# Mutating an antibody Fv against an XRE-family transcriptional regulator

An arginine projects from a helix of the target, a Treponema transcriptional regulator with an XRE-family helix-turn-helix (HTH) domain. A loop and a helical stretch containing a tyrosine flank it at the antibody's binding site. All structures and binding effects described here are computed, not measured.

Target sequence: MSDFWRRVDEELEYLGKNRTYLANKCEFSLTNFNLGIKRGSIPSADTAVKIAAVLGVSVEYLVNGTDNANSSKNHEEEQNQLRLYRKHSEIIKKCEELSSEKEKLLVDFLDKFSKC

Starting Fv: VH: EVQLQESGPSLVKPSQTLSLTCSVTGDSDDADDLSWIRKFPGNKLEYMGYIQDDDYVFYHPSLKSRISITRDTSKNQHYLQLSSVTTEDTATYYCANEDLAYWGEGTLVTVSA VL: DIVLTQSPATLSVTPGDSVSLSCRASQSIDNFLHWYQQKSHESPRLLIKYTSELLSGIPSRFSGSGSGTDFTLSINSVETEDFGMYFCQQNYNIPNTFGGGTKLEIK

Co-folded model of the target and the binder:
Amino acid sequence: MSDFWRRVDEELEYLGKNRTYLANKCEFSLTNFNLGIKRGSIPSADTAVKIAAVLGVSVEYLVNGTDNANSSKNHEEEQNQLRLYRKHSEIIKKCEELSSEKEKLLVDFLDKFSKC
Amino acid sequence: EVQLQESGPSLVKPSQTLSLTCSVTGDSDDADDLSWIRKFPGNKLEYMGYIQDDDYVFYHPSLKSRISITRDTSKNQHYLQLSSVTTEDTATYYCANEDLAYWGEGTLVTVSA
Amino acid sequence: DIVLTQSPATLSVTPGDSVSLSCRASQSIDNFLHWYQQKSHESPRLLIKYTSELLSGIPSRFSGSGSGTDFTLSINSVETEDFGMYFCQQNYNIPNTFGGGTKLEIK
């Protein structure tokens, strides 16, 4: 499976969607879509644009793993922060409901839990 | 047109592994992607997981530690394994194609001592 | 998980009546809502996909409508072969989930 399709699957997992959702939103037949994945081929540019738009990422990211060949370190860090926010948005929203004291307890719990 | 048929033991003891086979006949392109669903007593349906034709799998989070979905393309068969079963796993088990348009006949599996 | 709430749990009607079955999602699922019929000792049968797309071979008395969180399966002039269980199912978010079902029974 190509890195393009691996990144597509990773973004779908992040969004909580499956390939059927993506095929439907892109107006592709699921059969043709899965055939491209099985062959490991990168899709045409117009197909890649549709896929990237549904996933909320750039075509460059799906093809190369970074958003900009000329990106600065600060820009790359900003894009990673946006991906992390999208990935964990439900947890972040729940944290906004907590008092500062409860938030500190949660952070301490997560620190201890991650080290188990 | 595709036909799906589940097979396997109808009785499994607690703590054992439930193993089922889904045999696919007919136009295999429509059934390369396959889902497993179970129906509990009381008419509750649960989507257990699926396998894609590149062997990508999804498992329902509540089952992730106990479930395995695999396939053998040379035999046109898909397999479900569910380990450490309890009486709460008693259900009718179905395989179905990706869009759930074609379902097998279902097989009742009872988990009892 | 997206919860699908079907109502009523049981609907008792006379053949010839027209009925509507409700499915309500706990969050928006666009049009990714599908309807199944299951008769005793049979496998589920897909009737409608994507809210309103009637599958080939399903009688035209069945129709689906709705969007977002509120969906309806309608049966115009119920026939005796229509009695059984009806389930809604969503594939908008993983995991795919089913509603609890509505039993359509003869009065």

Numbering is sequential along each chain. Antibody residues are labelled heavy-chain or light-chain, and unlabelled residues belong to the target. Each variant is made from and compared with the template, the best design so far.

## 1. Light-chain F32T and Y92W

Light-chain Phe32 lies against the target's Tyr21, Asn24 and Lys25, while light-chain Tyr92 touches Tyr21 and Lys17, hydrogen-bonding to the latter through its backbone. Model output for F32T with Y92W shows severely impaired binding. No reliable pose emerges. Shrinking one aromatic side chain while enlarging its neighbor may spoil their joint fit around Tyr21.

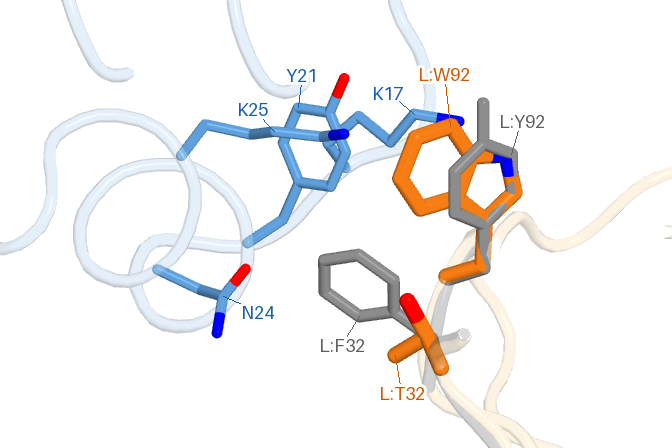
Light-chain F32T and Y92W are overlaid on the earlier pose, with old side chains gray, new ones orange, and target Lys17, Tyr21, Asn24 and Lys25 blue. These views use one predicted model apiece and draw its polar contacts as dashes; the description keeps to bonds found in a majority of the models.

## 2. Heavy-chain D54Y, light-chain Y92F and N93L

Heavy-chain Asp54 forms a salt bridge with Arg19 but sits near the like-charged Asp9. Light-chain Tyr92 and Asn93 both hydrogen-bond to Lys17. Seemingly, this variant's predicted affinity is higher than the template's.

Heavy-chain Tyr54 rests on Met1 and Ile37 and hydrogen-bonds to the backbone of Ile37 and Lys38. Light-chain Phe92 still contacts Lys17 and Tyr21, and light-chain Leu93 meets Gly16. Relieved repulsion and added packing plausibly outweigh the lost salt bridge. All three mutations are carried forward.

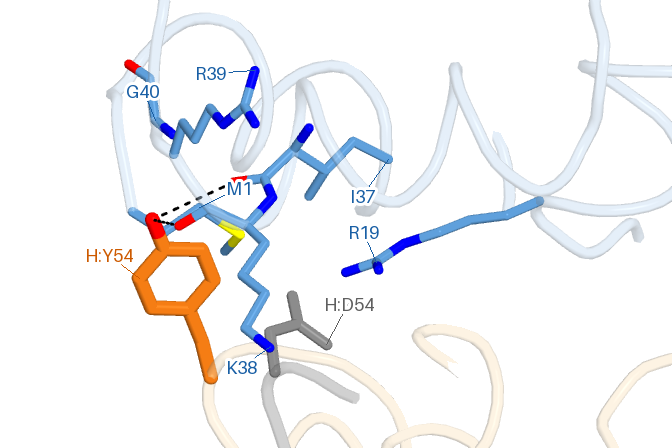
Heavy-chain D54Y is shown with target Met1, Arg19, Ile37 and Lys38.

## 3. Heavy-chain D53T and light-chain I94N

Heavy-chain Asp53 touches Lys38. Light-chain Ile94 covers the loop from Gly16 to Asn18, with a backbone-to-backbone hydrogen bond to Gly16. After D53T and I94N, the Fv likely binds tighter in the model.

Heavy-chain Thr53 adds a backbone hydrogen bond to Arg19, light-chain Asn94 keeps the Gly16 bond, and heavy-chain Tyr50 now reaches Asn18. Small polar side chains may settle better here. Both mutations join the template.

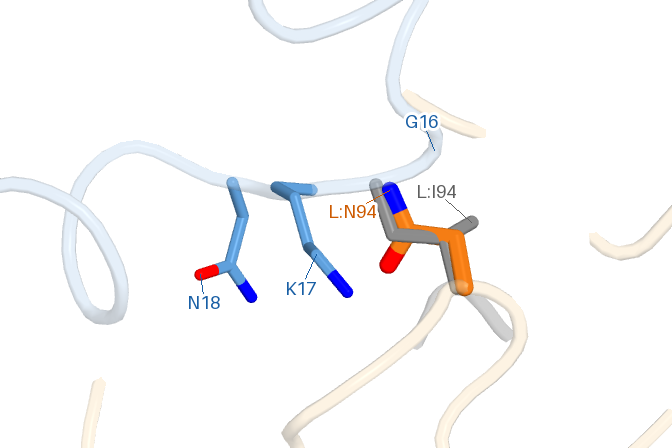
Light-chain I94N is shown with target Gly16, Lys17 and Asn18.

## 4. Heavy-chain Q52E and T53D

Heavy-chain Gln52 and Thr53 both hydrogen-bond to Arg19, and the threonine also touches Lys38. The prediction for Q52E with T53D is greatly impaired binding. The complex cannot be placed with confidence. Although acids might seem suited to these basic partners, they crowd an already aspartate-rich loop, where mutual repulsion could alter its shape.

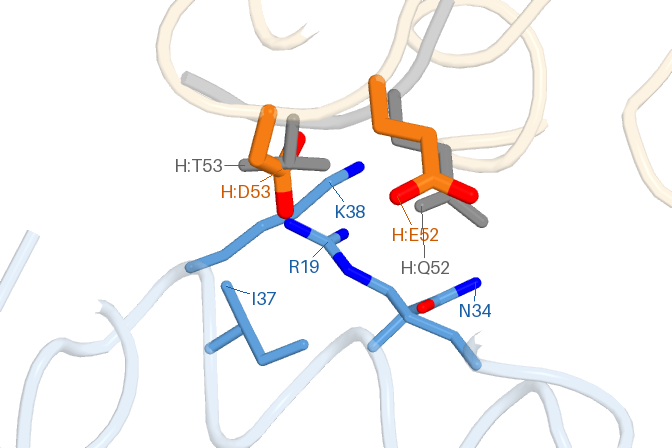
Heavy-chain Q52E and T53D are shown with target Arg19, Asn34, Ile37 and Lys38.

## 5. Heavy-chain D29W and T53E

Heavy-chain Asp29 contacts Leu35, and heavy-chain Thr53 spans Arg19 and Lys38. Computed affinity appears lower for the D29W/T53E variant. Heavy-chain Trp29 lies on Lys38 instead, while heavy-chain Glu53 keeps the threonine's contacts without gaining a salt bridge. The added bulk or the unpaired charge may be responsible.

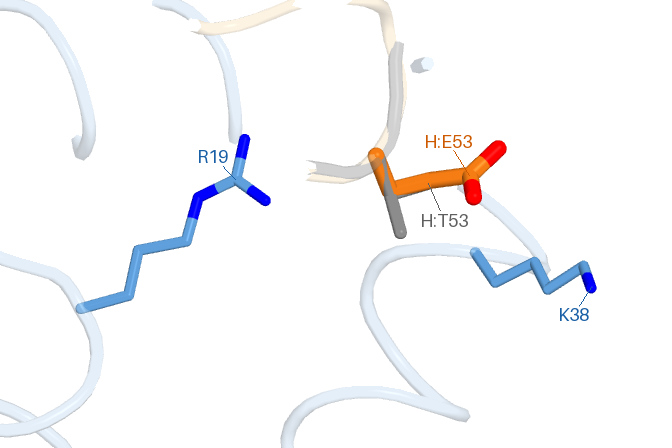
Heavy-chain T53E is shown with target Arg19 and Lys38.

## 6. Heavy-chain Y50H and Y56K, light-chain N96D

Heavy-chain Tyr50 and Tyr56 rest on Asn18 and Asp9, respectively, and light-chain Asn96 grazes Asn18. After these three mutations, the Fv is predicted to bind much as before.

Heavy-chain His50 has no persistent contact, heavy-chain Lys56 touches Asp9 without a salt bridge, and light-chain Asp96 stays peripheral. Hydrogen bonds to Arg19 and Thr20 disappear, perhaps offset by one from light-chain Asn94 to the Lys17 backbone. The template is unchanged.

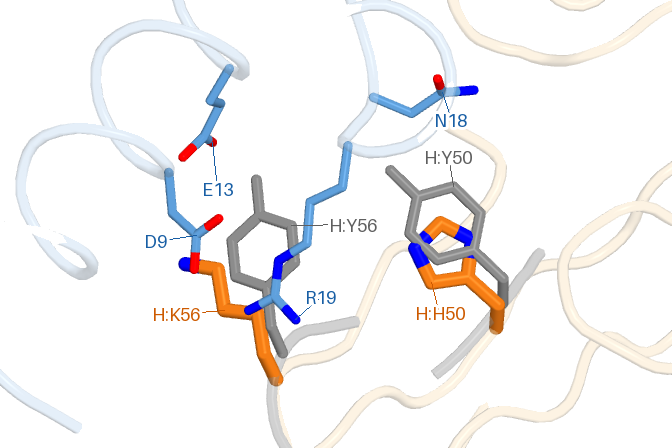
Heavy-chain Y50H and Y56K are shown with target Asp9, Glu13, Asn18 and Arg19.

## 7. Heavy-chain T53D and light-chain N94Q

Heavy-chain Thr53 contacts Arg19 and Lys38, and light-chain Asn94 pairs with the Gly16 backbone. The model reports impaired binding for T53D with N94Q. The old contacts persist, and light-chain Gln94 even adds a hydrogen bond to the Lys17 backbone. Contacts therefore do not explain the loss, though an acid at heavy-chain position 53 again accompanies a decline.

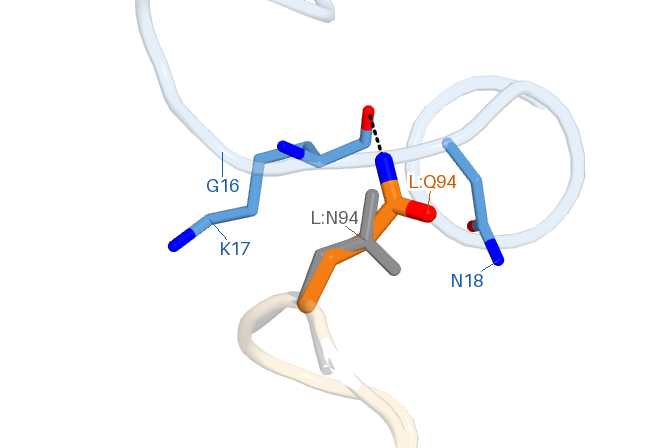
Light-chain N94Q is shown with target Gly16, Lys17 and Asn18.

## 8. Light-chain Y50P and N94R

Light-chain Tyr50 lies against Asn24, and light-chain Asn94 against Gly16. The Y50P/N94R variant's modelled affinity is far below the template's. Light-chain Arg94 gains a salt bridge with Glu13, but light-chain Pro50 scarcely reaches Asn24 and heavy-chain Tyr56 leaves Asp9. Proline removes a broad ring and constrains the backbone, a cost that the new charge pair may be unable to cover.

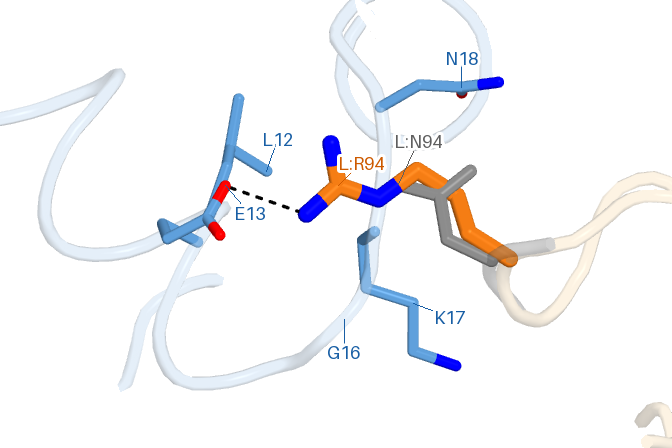
Light-chain N94R is shown with target Glu13, Gly16, Lys17 and Asn18.

## 9. Heavy-chain T53N and light-chain D30E

Heavy-chain Thr53 sits between Arg19 and Lys38, while light-chain Asp30 forms a salt bridge with Lys25. After T53N and D30E, the Fv likely binds as before, by prediction. Heavy-chain Asn53 hydrogen-bonds to Arg19 and the Asn34 backbone, and light-chain Glu30 preserves the salt bridge. Each replacement conserves its predecessor's chemistry, which may explain the tolerance. Neither is adopted here.

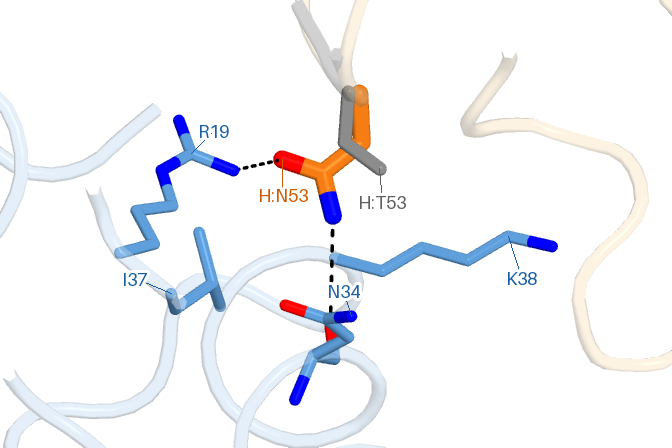
Heavy-chain T53N is shown with target Arg19, Asn34, Ile37 and Lys38.

## 10. Heavy-chain D33N and Y56I

Heavy-chain Asp33 only brushes Asn34 in this template, and heavy-chain Tyr56 contacts Asp9. Model output for D33N with Y56I indicates improved binding.

Heavy-chain Asn33 lightly touches Arg19 and Asn34, and heavy-chain Ile56 skims Met1, Asp9 and Arg19. Such faint contacts leave the gain unexplained, although removing a charge with no salt-bridge partner could help. Both mutations are kept.

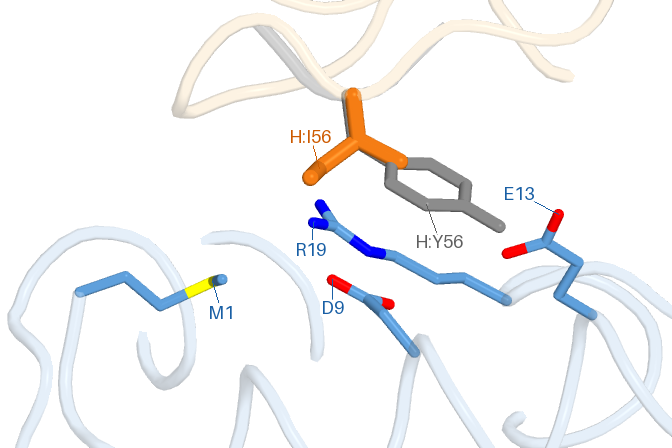
Heavy-chain Y56I is shown with target Met1, Asp9, Glu13 and Arg19.

## 11. Heavy-chain Y54H, light-chain Y50R and F92Y

Heavy-chain Tyr54 contacts Met1, Ile37 and Lys38, bonding to the backbone of the last two. Light-chain Tyr50 meets Asn24, and light-chain Phe92 meets Lys17 and Tyr21. Seemingly, this variant's predicted affinity is lower.

Light-chain Arg50 hydrogen-bonds to Asn24, and light-chain Tyr92 behaves much like phenylalanine. Heavy-chain His54 retains the packing but loses both backbone bonds, a plausible cause of the decline. Heavy-chain Gln52 also loses its hydrogen bond to Arg19.

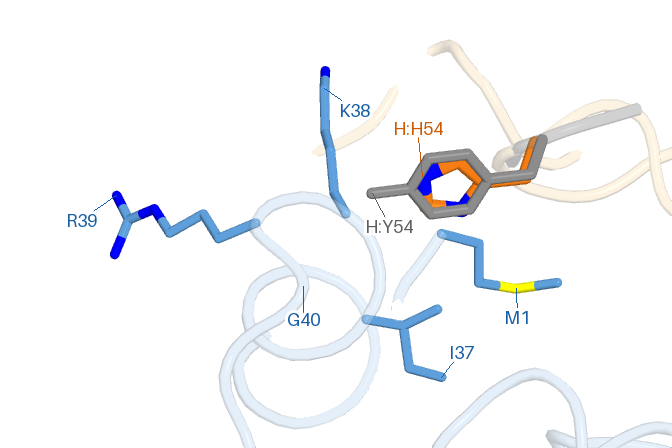
Heavy-chain Y54H is shown with target Met1, Ile37 and Lys38.

## 12. Heavy-chain D32Q and light-chain F32L

Heavy-chain Asp32 forms a salt bridge with Lys38, and light-chain Phe32 covers Tyr21, Asn24 and Lys25. After D32Q and F32L, the Fv is expected to bind more loosely. Heavy-chain Gln32 touches Lys38 without pairing its charge, and light-chain Leu32 reaches only Tyr21. Either loss could account for the result.

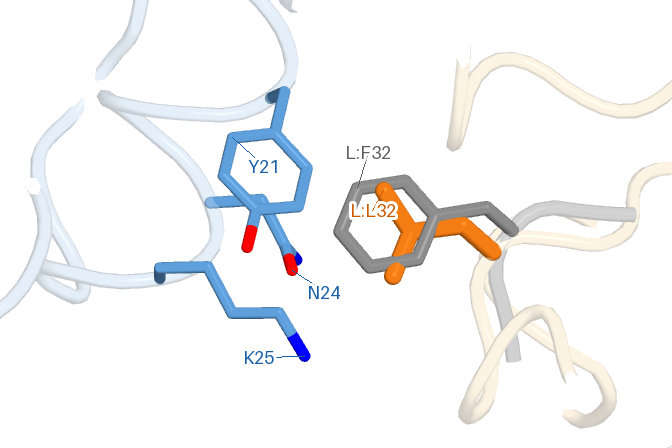
Light-chain F32L is shown with target Tyr21, Asn24 and Lys25.

## 13. Heavy-chain Y54S and light-chain Y50W

Heavy-chain Tyr54 extends past Met1 to Ile37 and Lys38, while light-chain Tyr50 contacts Asn24. Y54S with Y50W yields impaired binding in the model.

Heavy-chain Ser54 touches only Met1. Light-chain Trp50 spreads onto Thr20, which loses its hydrogen bond with heavy-chain Glu98. Serine, like histidine, appears too short to supply the tyrosine's bonds to the target backbone.

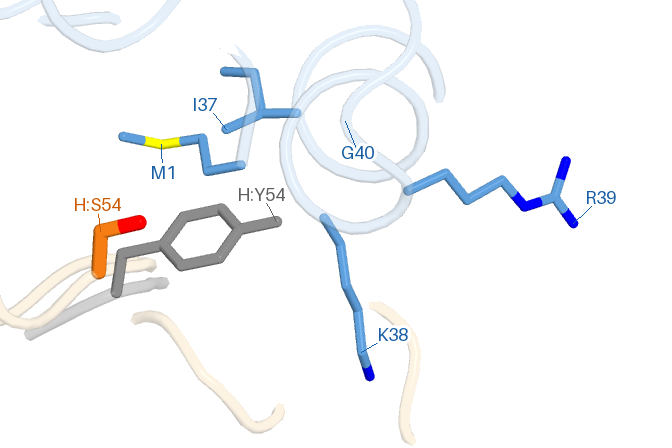
Heavy-chain Y54S is shown with target Met1, Ile37 and Lys38.

## 14. Heavy-chain D32P and T53V

Heavy-chain Asp32 pairs with Lys38, and heavy-chain Thr53 bonds through its backbone to Arg19. The D32P/T53V variant's computed affinity seems lower than the template's. Heavy-chain Pro32 makes no lasting contact, and heavy-chain Val53 lies against Ile37 and Lys38 without the Arg19 bond. Nonpolar packing apparently does not replace the two polar interactions.

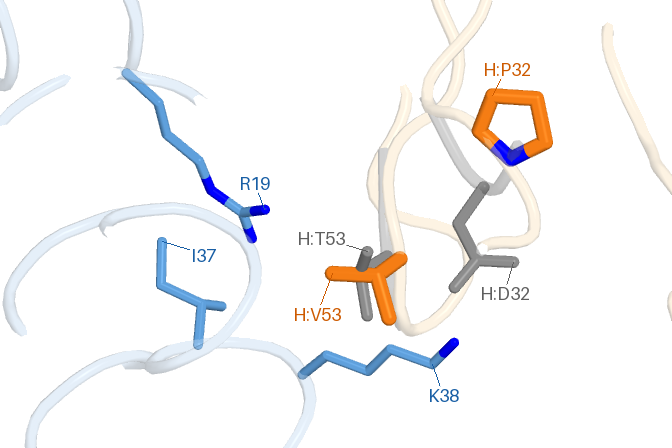
Heavy-chain D32P and T53V are shown with target Arg19, Ile37 and Lys38.

## 15. Light-chain F92Y and L93T

Light-chain Phe92 rests on Tyr21 and bonds through its backbone to Lys17, while light-chain Leu93 touches Gly16 and Lys17. After F92Y and L93T, predicted binding stays about the same. Light-chain Tyr92 reproduces the phenylalanine's contacts, and light-chain Thr93 trades packing for a hydrogen bond to Lys17, perhaps an even exchange. The template stands.

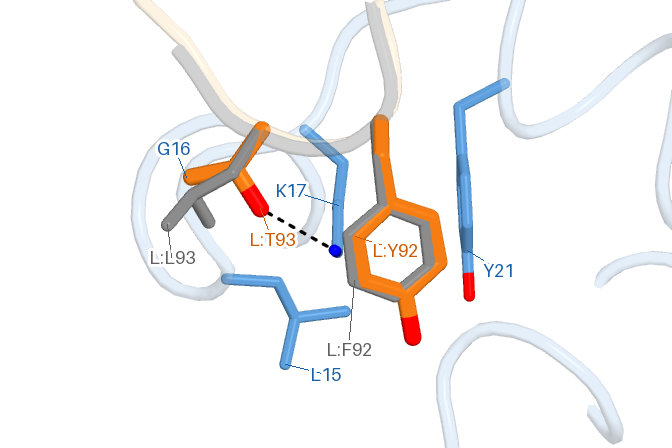
Light-chain F92Y and L93T are shown with target Gly16, Lys17 and Tyr21.

## 16. Heavy-chain D30E and light-chain F92Y

Heavy-chain Asp30 is in marginal contact with Thr31 and Asn34, and light-chain Phe92 engages Lys17 and Tyr21. Model output for D30E with F92Y shows essentially unaltered binding. Heavy-chain Glu30 settles on Thr31, and light-chain Tyr92 keeps both partners. The ring's hydroxyl seems to matter little, and neither mutation is retained.

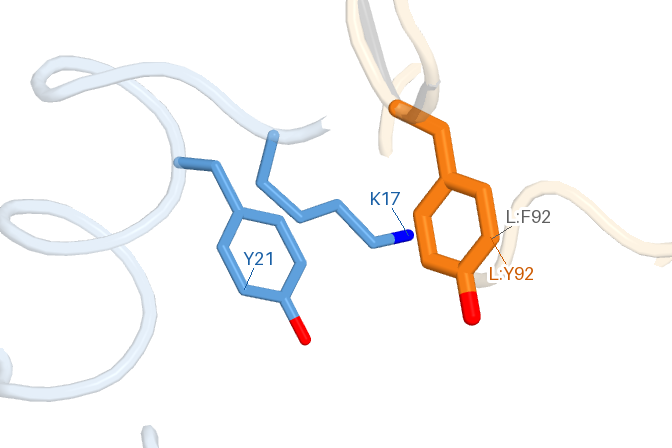
Light-chain F92Y is shown with target Lys17 and Tyr21.

## 17. Heavy-chain Q52V and light-chain D30E

Heavy-chain Gln52 lies against Arg19 and hydrogen-bonds to it, while light-chain Asp30 pairs with Lys25. The Q52V/D30E variant appears to have higher predicted affinity.

Heavy-chain Val52 keeps only the packing, and light-chain Glu30 maintains the salt bridge. Light-chain D30E appeared in the neutral variant 9, which points tentatively to the valine. Its compact side chain may support the arginine while leaving hydrogen bonding to heavy-chain Thr53. Both mutations enter the template.

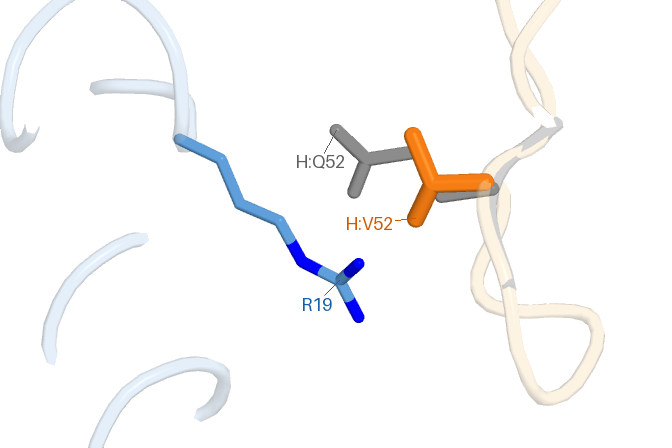
Heavy-chain Q52V is shown with target Arg19.

## 18. Heavy-chain T53I and light-chain F92I

Heavy-chain Thr53 now bonds to Arg19 through both backbone and side chain, besides touching Lys38. Light-chain Phe92 contacts Lys17 and Tyr21. After T53I and F92I, the modelled Fv likely binds more loosely.

Light-chain Ile92 keeps both partners, but heavy-chain Ile53 retains only Lys38. Releasing Arg19 is a plausible cause, as with valine at this position, although the missing aromatic ring may contribute.

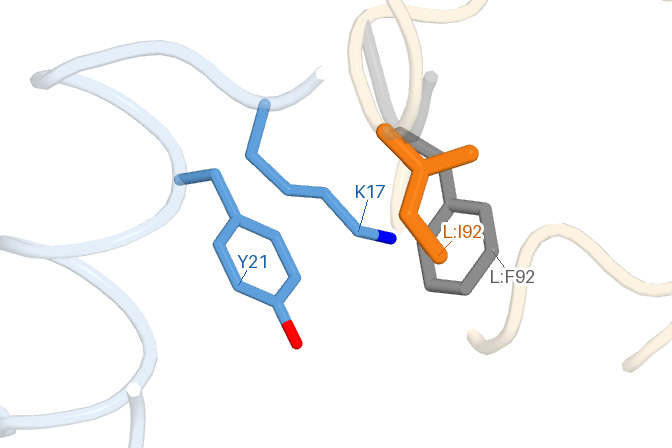
Light-chain F92I is shown with target Lys17 and Tyr21.

## The resulting design

Variant 17 is the best overall, with a confidently modelled interface and far better predicted binding than the starting Fv. It carries heavy-chain D33N, Q52V, D53T, D54Y and Y56I, together with light-chain D30E, Y92F, N93L and I94N.

Final Fv: VH: EVQLQESGPSLVKPSQTLSLTCSVTGDSDDADNLSWIRKFPGNKLEYMGYIVTYDIVFYHPSLKSRISITRDTSKNQHYLQLSSVTTEDTATYYCANEDLAYWGEGTLVTVSA VL: DIVLTQSPATLSVTPGDSVSLSCRASQSIENFLHWYQQKSHESPRLLIKYTSELLSGIPSRFSGSGSGTDFTLSINSVETEDFGMYFCQQNFLNPNTFGGGTKLEIK

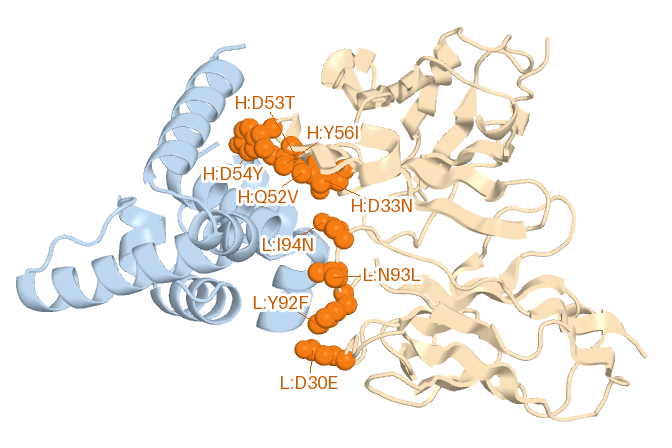
The final complex shows the target in pale blue, the Fv in pale orange, and side chains that differ from the start as orange spheres.

## What the target wants from a binder

Because every variant combines mutations, preferences at single positions remain inferences. Around the target's Arg19, Ile37 and Lys38, the predictions favor a compact nonpolar residue at heavy-chain position 52, a small neutral hydrogen-bonding residue at 53, and a tyrosine at 54 that reaches the target backbone. Heavy-chain Asp32 pairs with Lys38, and heavy-chain Glu98 hydrogen-bonds to Thr20 and Asn34.

Around Tyr21, Asn24 and Lys25, they favor light-chain Phe32 and Tyr50, phenylalanine or tyrosine at light-chain position 92, and an acid at light-chain position 30. Light-chain Asn94 holds the Gly16 backbone, and its neighbor at 93 tolerates leucine or threonine.

The predictions argue against acidic or purely hydrophobic residues at heavy-chain position 53, shorter side chains at 54, and loss of the acid at 32. In the light chain, they disfavor shrinking Phe32 or placing proline at 50. The target's basic side chains do not make every nearby acid helpful, and an added salt bridge or hydrogen bond need not raise predicted affinity.